# Shaping a minibinder against a nitrite reductase subunit

A tryptophan sits in a loop between a proline and a histidine, offering a broad aromatic surface beside a group of acidic side chains. It belongs to our target, the small subunit of nitrite reductase (NADH) from Halobacteria.

Target sequence: MADQTNRGAGVSRVVGSTDEISKGEPLVVDVDDEEIAVFYEDGEYFAVNNVCPHQGGPLGEGKVEDKCVYCPWHGWGFDIESGDHPHSDHSVETYSVTVEGDEIRVER

Starting binder, 65 residues: SDAFAYAFARSQGMHDPEDIRIFKVKLMILMRYRRRGSRRRYRRALARLRRNDPAMYRVVRRALA

Structure prediction before any mutation:
Amino acid sequence: MADQTNRGAGVSRVVGSTDEISKGEPLVVDVDDEEIAVFYEDGEYFAVNNVCPHQGGPLGEGKVEDKCVYCPWHGWGFDIESGDHPHSDHSVETYSVTVEGDEIRVER
Amino acid sequence: SDAFAYAFARSQGMHDPEDIRIFKVKLMILMRYRRRGSRRRYRRALARLRRNDPAMYRVVRRALA
């Protein structure tokens, strides 16, 4: 697969605006065939895949504390910057976030 | 805790408090998706639930009916 419209790797997509997100209240968006959870924490934006690797729970519906999100199903915690689950080799995919004006963009 | 969700779970034979808690959380999130019209997210969440925990899926589906 060559993405000829990929006029540079990591094409960013507008996924929402800054007024749709706040500390501890992530914004879950659909980008192509993936659900992505976007976080705003202490002046910084982060994005991870929304699907918990444990049993598929929606991470963006979980509690956020100290830059970790906890899956609402079984409480697995993931660092929202690195994507790592601190007690295992499990992780979630992370994505670059940029903000231009009030537009939130996610690079896949 | 919501009296409906608790009573419903018990009526379906669910007695473990942790199972009931997880059922309530799954039901709440799915109802929110349906209420908001998040159809793709709703369908994907149900599909993952059916794959990963079919017994819970059946109870949740009955509650959503």

All the structures and binding outcomes here are computed, not measured.

The tryptophan is the target's W73. The binder's second helix lies against it and against the target's P58, E61 and P72, while the third helix extends arginines toward the target's D30, D32, D33 and E35. At each step we compare a variant with the parent sequence, meaning the best design so far.

## Y33N and R44I

Do Y33N and R44I leave binding increased, decreased or unchanged? Greatly decreased, by prediction. The binder's Y33 rests on the target's E61 and hydrogen-bonds to it, while R44 forms a salt bridge with the target's D30 and contacts D33 and E35. Asparagine has less reach and isoleucine has no charge, so either could explain why the variant finds no reliable placement. We keep the starting design.

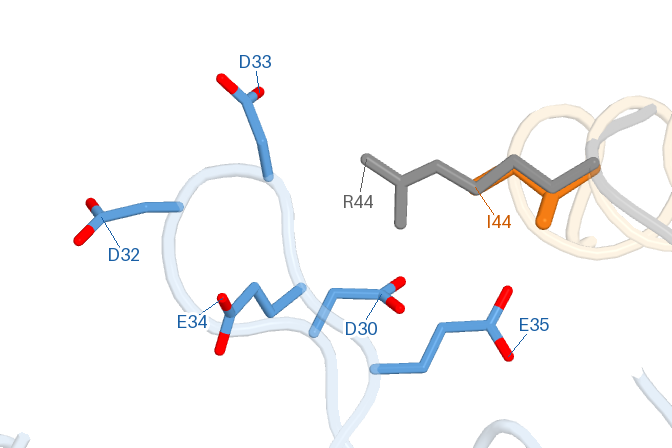
R44I, laid onto the earlier pose, with the old side chain gray, the new one orange and the target's D30, D33 and E35 blue. Dashes in these pictures mark polar contacts in a single prediction; the description keeps to bonds found in a majority of the models.

## R21Q and Y33W

Could R21Q and Y33W boost binding? No, they are predicted to reduce it sharply. The binder's R21 hydrogen-bonds to the backbone of the target's W73, which a shorter glutamine may not reach. Tryptophan keeps position 33 aromatic but lacks the hydroxyl that tyrosine offers the target's E61. No convincing complex emerges, and we drop both swaps.

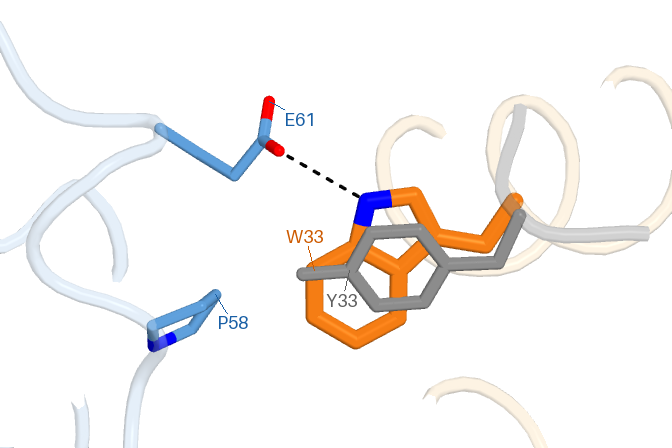
Y33W beside the target's P58 and E61.

## R41A

Does R41A give better affinity than the parent sequence has? No, predicted affinity is far poorer. The binder's R41 lies against the target's V28, hydrogen-bonds to its backbone and pairs with D30. This swap alone leaves the binding position uncertain, suggesting that arginine's length and charge anchor the helix to that strand. R41 stays.

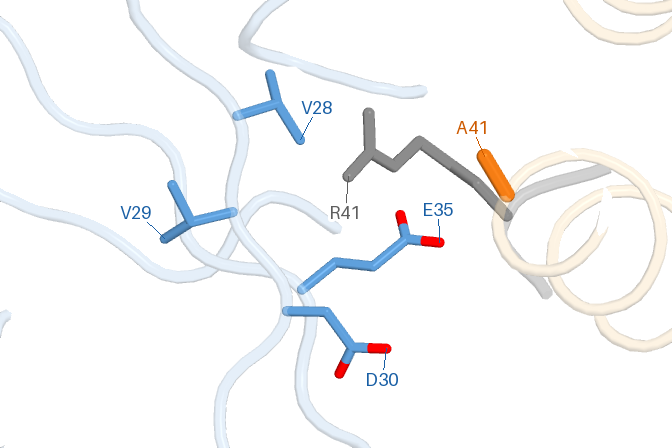
R41A near the target's V28, V29 and D30.

## K26A

Does K26A strengthen the binder's hold? Yes, it strengthens predicted binding. Lysine lies against the target's W73, whereas alanine only grazes it. Yet the binder's I22 and L49 now meet that ring, and R21 gains a hydrogen bond to the backbone of the target's P72. Removing a long, charged side chain seems to let nonpolar neighbors close around the tryptophan. K26A joins the parent sequence.

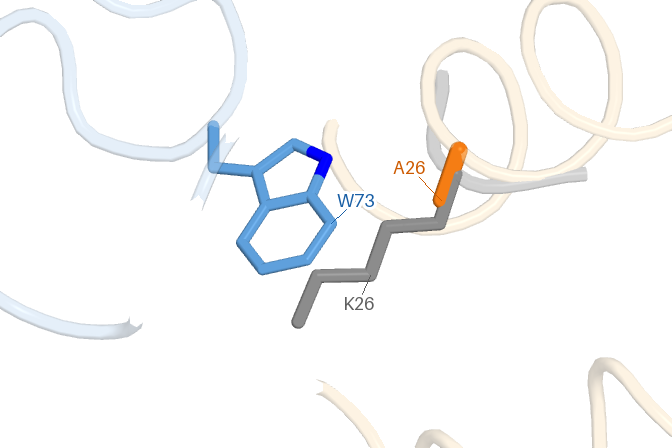
K26A next to the target's W73.

## E18V, L49W and N52S

How should we classify the effect of E18V, L49W and N52S? As a large predicted decrease in binding. In the parent sequence, E18 brushes the target's W73, L49 rests on it, and N52 hydrogen-bonds to the backbone of the target's Q55. A second tryptophan may crowd W73, or serine may fall short of Q55, but without a trustworthy pose we cannot tell. None is kept.

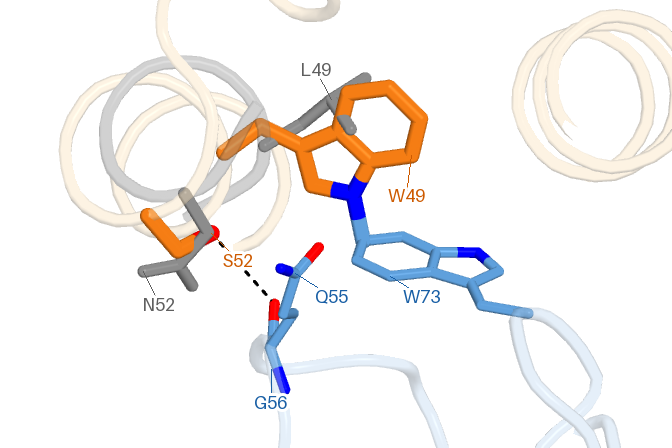
N52S and L49W with the target's Q55, G56 and W73.

## R48Y

Might R48Y boost binding? No, a steep drop is predicted. The binder's R48 forms a salt bridge with the target's E35, lies along V51 and G56, and hydrogen-bonds to the G56 backbone. Tyrosine is neutral and less flexible, which probably explains why the modelled binder no longer settles into place. We retain arginine.

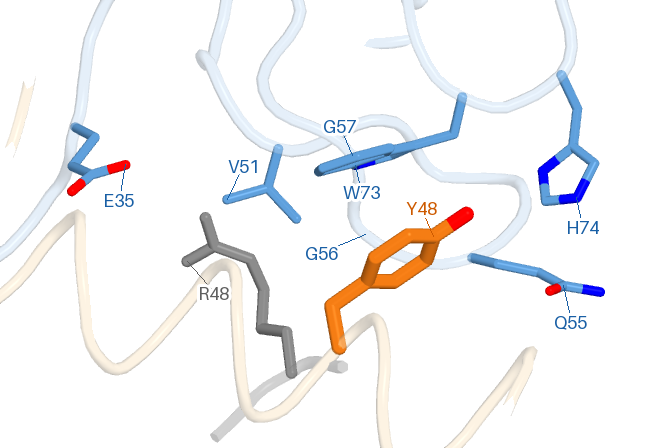
R48Y among the target's E35, V51 and G56.

## Y33P and R41V

Is affinity any better with Y33P and R41V? No, it is predicted to be much poorer, with no dependable pose. Proline removes the ring and hydroxyl that meet the target's E61, and it tends to break helices. Valine, like alanine earlier, cannot supply R41's salt bridge to the target's D30, so that swap may be enough to explain the loss. Both are discarded.

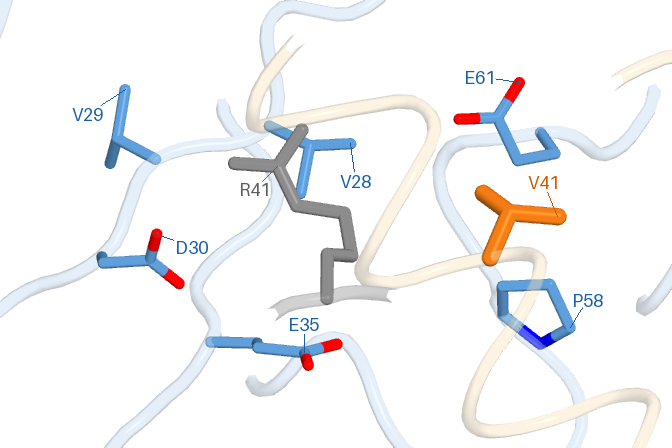
R41V, laid onto the earlier pose, near the target's V28 and D30.

## E18F and L49Y

Do E18F and L49Y tighten the grip? No, computed binding gets much weaker, and the docking becomes uncertain. The binder's E18 skims the target's W73 and L49 sits against it. Aromatic rings can stack on tryptophan, but they need room and a suitable angle, which these positions may not provide. The parent sequence stands.

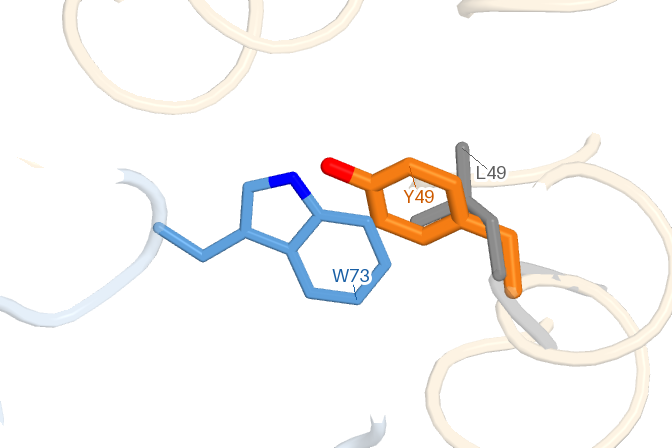
L49Y beside the target's W73.

## A26W, I29L and R51E

Does binding rise, fall or stay level with A26W, I29L and R51E? It falls a long way in the prediction, leaving no clear pose. Tryptophan puts bulk back beside the target's W73, where trimming helped. Leucine reshapes the side chain that fits against the target's P58, E61 and P72, while the binder's R51 has no steady contact to lose. Crowding at position 26 is plausible but unproven, and we keep none of the three.

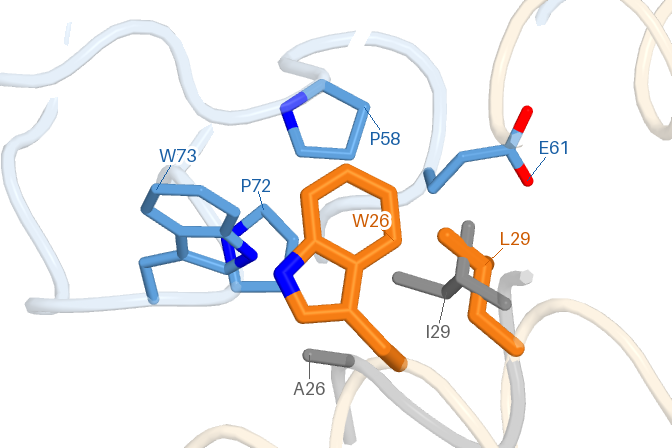
I29L and A26W with the target's P58, E61, P72 and W73.

## E18Q and L49H

Could E18Q and L49H improve binding? No, they are expected to reduce it greatly, and the complex is poorly defined. Glutamine removes a charge at the fringe of the target's W73, and histidine replaces the leucine touching it with a polar ring. Every ring tried at binder position 49 accompanies a loss, but position 18 changes each time too, so the blame is unresolved. Neither swap is kept.

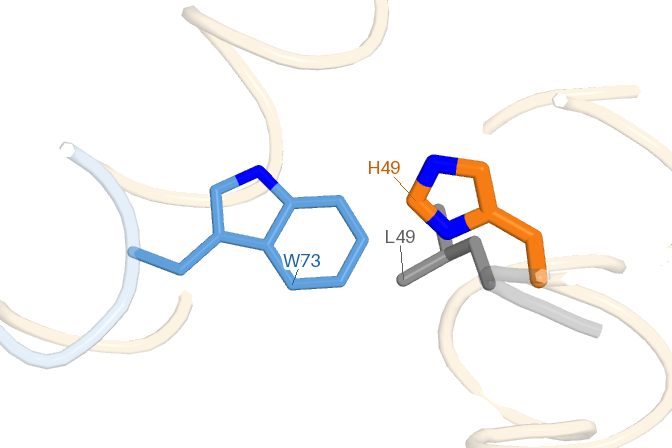
L49H next to the target's W73.

## V25A and M28Q

Do V25A and M28Q give better affinity than the parent sequence has? Yes, predicted affinity is better. The binder's V25 presses on the target's P72, while alanine makes only a glancing contact. Position 28 has no steady target contact as either methionine or glutamine. The smaller side chain may ease the fit, but the contacts do not explain the gain. Both swaps go forward.

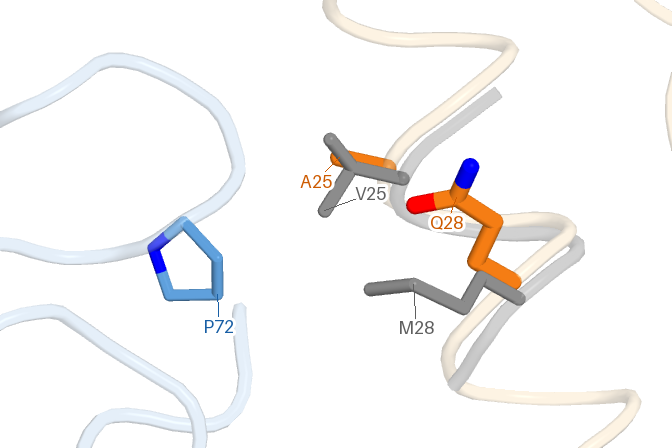
V25A and M28Q with the target's P72.

## V59I

Does V59I strengthen the hold? No, predicted binding stays roughly where it was. This position lies in the binder's fourth helix, and neither side chain consistently meets the target, so the extra carbon presumably has little to offer. We keep valine.

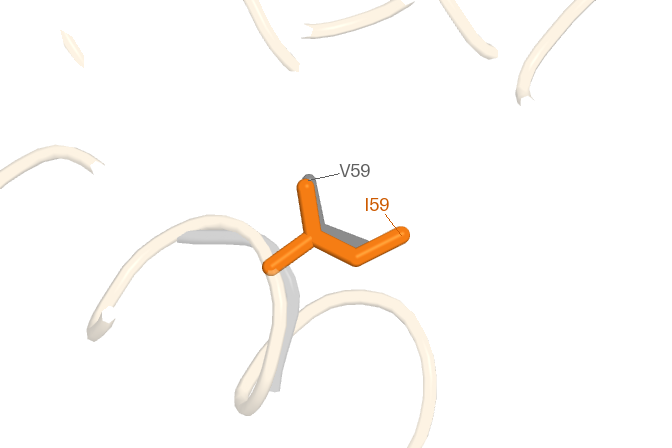
V59I, with no target residue close enough to be drawn.

## Y33E and R48H

Is binding increased, decreased or unchanged by Y33E and R48H? Decreased, by prediction. Glutamate replaces tyrosine's hydrogen bond to the target's E61 with a nearby like charge, which probably repels. Histidine hydrogen-bonds to the target's E35 and the G56 backbone, but gives up arginine's salt bridge.

The binder also shifts. Its R36 and R40 gain salt bridges with the target's E25 and E20, and its E18 bonds to the target's H74. Meanwhile its R41 loses the target's V28, and its I29 loses P58. The new contacts apparently do not repay the losses, and the parent sequence stays.

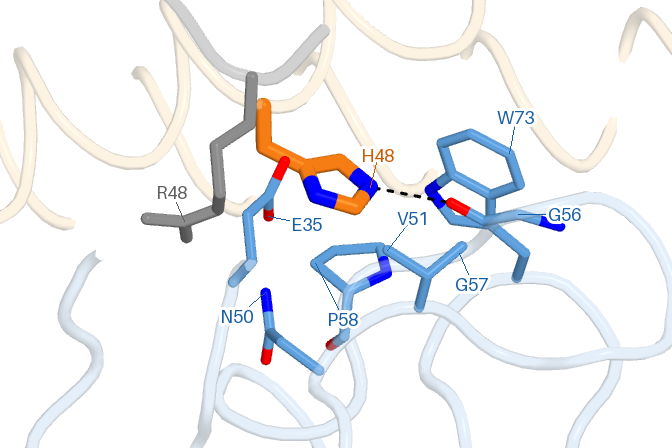
R48H near the target's E35, G56 and P58, with the old binder laid onto the new pose.

## R48I and N52G

Could R48I and N52G boost binding? No, a large reduction is predicted, with no credible placement. Isoleucine cannot reproduce R48's bonds to the target's E35 and G56. Glycine removes the side chain that meets the target's Q55 and may loosen the helix. We set both aside.

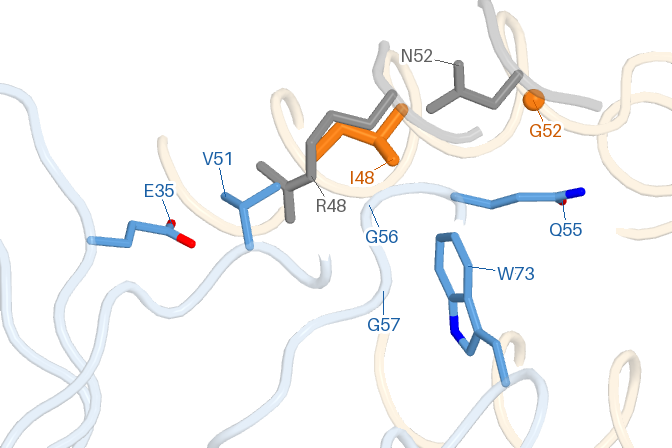
R48I and N52G with the target's E35, Q55 and G56.

## R21K, R32K and R44K

Do R21K, R32K and R44K improve affinity? No, predicted affinity is poorer, although the charge is unchanged. Binder position 21 has no steady contact in either the current parent sequence or the variant. K32 keeps the salt bridge to the target's E61, and position 44 goes from resting on the target's D33 to hydrogen-bonding with its backbone. Arginine's broader charged group may matter, but these contacts offer no clear explanation. The arginines remain.

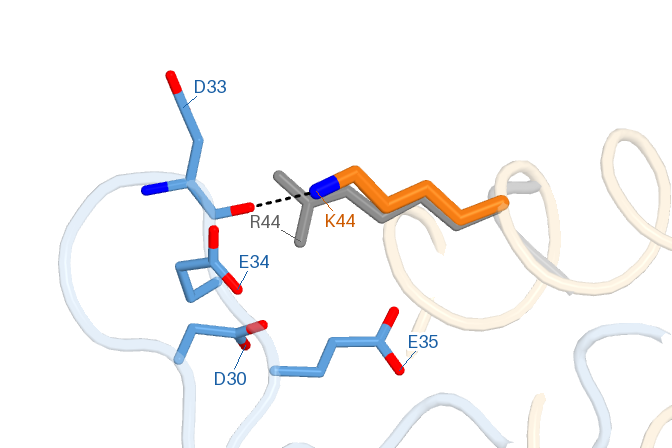
R44K near the target's D30, D33 and E35.

## Y33N, R40H and N52Q

Does the binder hold on more firmly with Y33N, R40H and N52Q? No, modelled binding is far weaker and the pose is unresolved. Asparagine again removes the ring beside the target's E61. Histidine, usually neutral, is unlikely to maintain R40's current salt bridge with the target's D30, and glutamine may overshoot the Q55 backbone. Any of these could contribute, and none is kept.

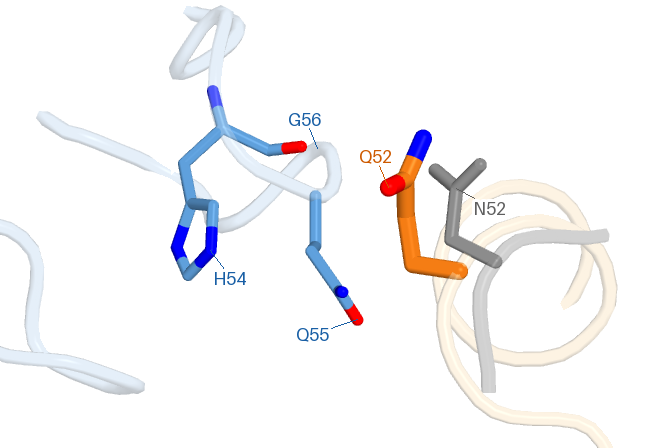
N52Q, laid onto the earlier pose, beside the target's H54, Q55 and G56.

## M14L, M31R and A45L

Which way do M14L, M31R and A45L move binding, if at all? They increase it, by prediction. The binder's A45 scarcely reaches the target's W73, whereas leucine fits against both W73 and P58. The binder's I29 trades P58 for W73, and its L49 eases off that ring.

Positions 14, in a loop, and 31, in the second helix, make no steady target contact before or after. Better nonpolar filling at 45 is therefore the likeliest explanation, though this step does not isolate it. All three enter the parent sequence.

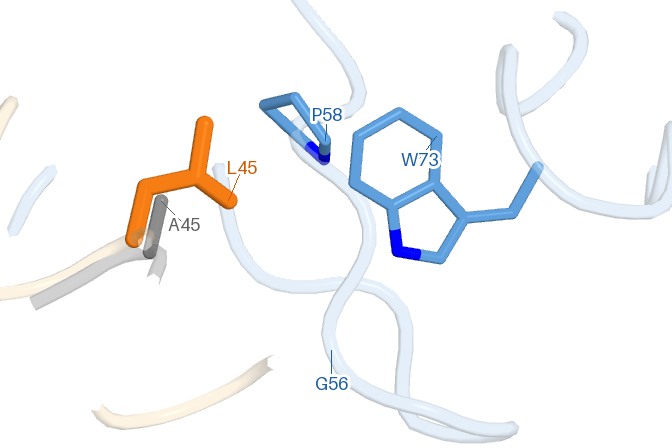
A45L with the target's G56, P58 and W73.

## L45R

Might L45R boost binding? No, it is predicted to reduce it severely. Arginine keeps leucine's contact with the target's P58 but loses W73. It forms a salt bridge with the target's E35 and a hydrogen bond to the G56 backbone, exactly the bonds that the binder's R48 now loses. Although the binder's R44 gains salt bridges to D30 and E35, the swap seems to sacrifice nonpolar packing only to compete with a neighbor. Leucine stays.

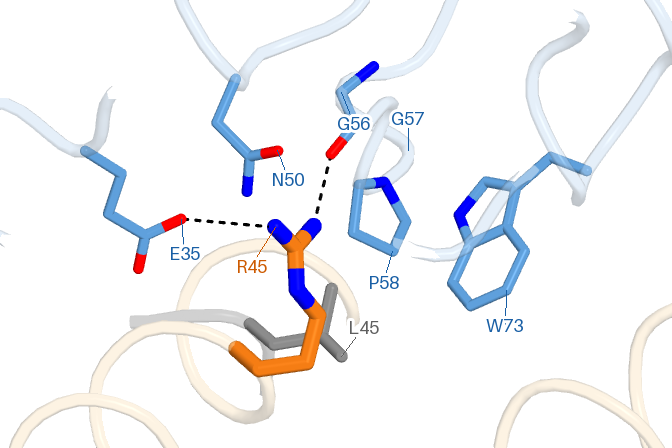
L45R among the target's E35, G56, P58 and W73.

## L49M

Does L49M give better affinity than the parent sequence has? No, predicted affinity is about equal. The binder's L49 now only grazes the target's W73. Flexible methionine restores that packing, and the binder's R44 gains a salt bridge with the target's D33, yet the added contacts bring no evident benefit. We keep leucine.

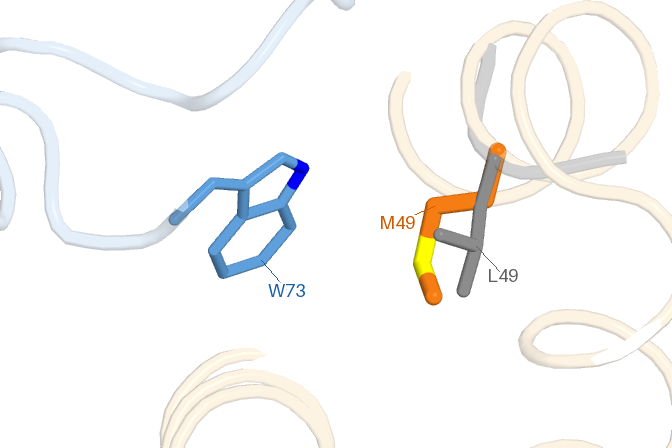
L49M beside the target's W73.

## The resulting binder

The best design carries M14L, V25A, K26A, M28Q, M31R and A45L. It is predicted to bind far better than the starting design, with a confidently modelled interface.

Final sequence: SDAFAYAFARSQGLHDPEDIRIFKAALQILRRYRRRGSRRRYRRLLARLRRNDPAMYRVVRRALA

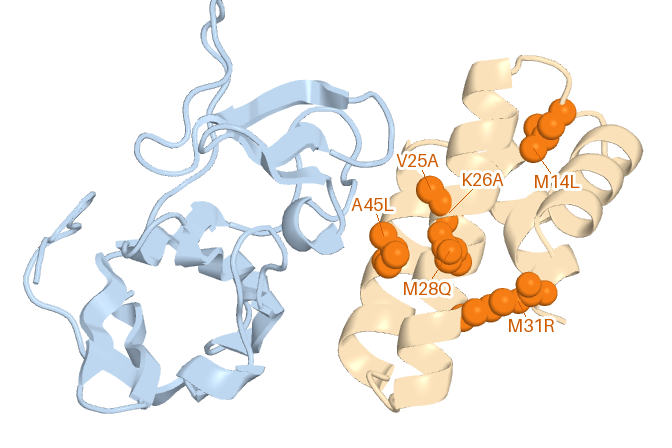
The whole final complex, with the target pale blue, the binder pale orange and side chains that differ from the start as orange spheres.

## What does this target want from a binder?

Around the target's W73, P58 and P72, the predictions favor aliphatic side chains at binder positions 22, 29 and 45, with a small alanine at 26. Alanine also suits position 25, though its benefit cannot be separated from M28Q. The binder's R21 borders this patch with hydrogen bonds to the target's backbone.

Along the acidic stretch, they favor arginine, most clearly at binder position 41 for the target's V28 and D30, and at 48 for E35 and G56. The binder's R40 and R44 extend that surface, its R32 and Y33 hold the target's E61, and its N52 meets the Q55 backbone, although none of these is changed alone.

The predictions argue against replacing R41 or R48, putting a long side chain at 26, or adding a competing arginine at 45. With less certainty, because the swaps come in groups, they also discourage rings at 49, wholesale exchange of arginine for lysine, and giving up Y33, including for an acid that faces the target's E61.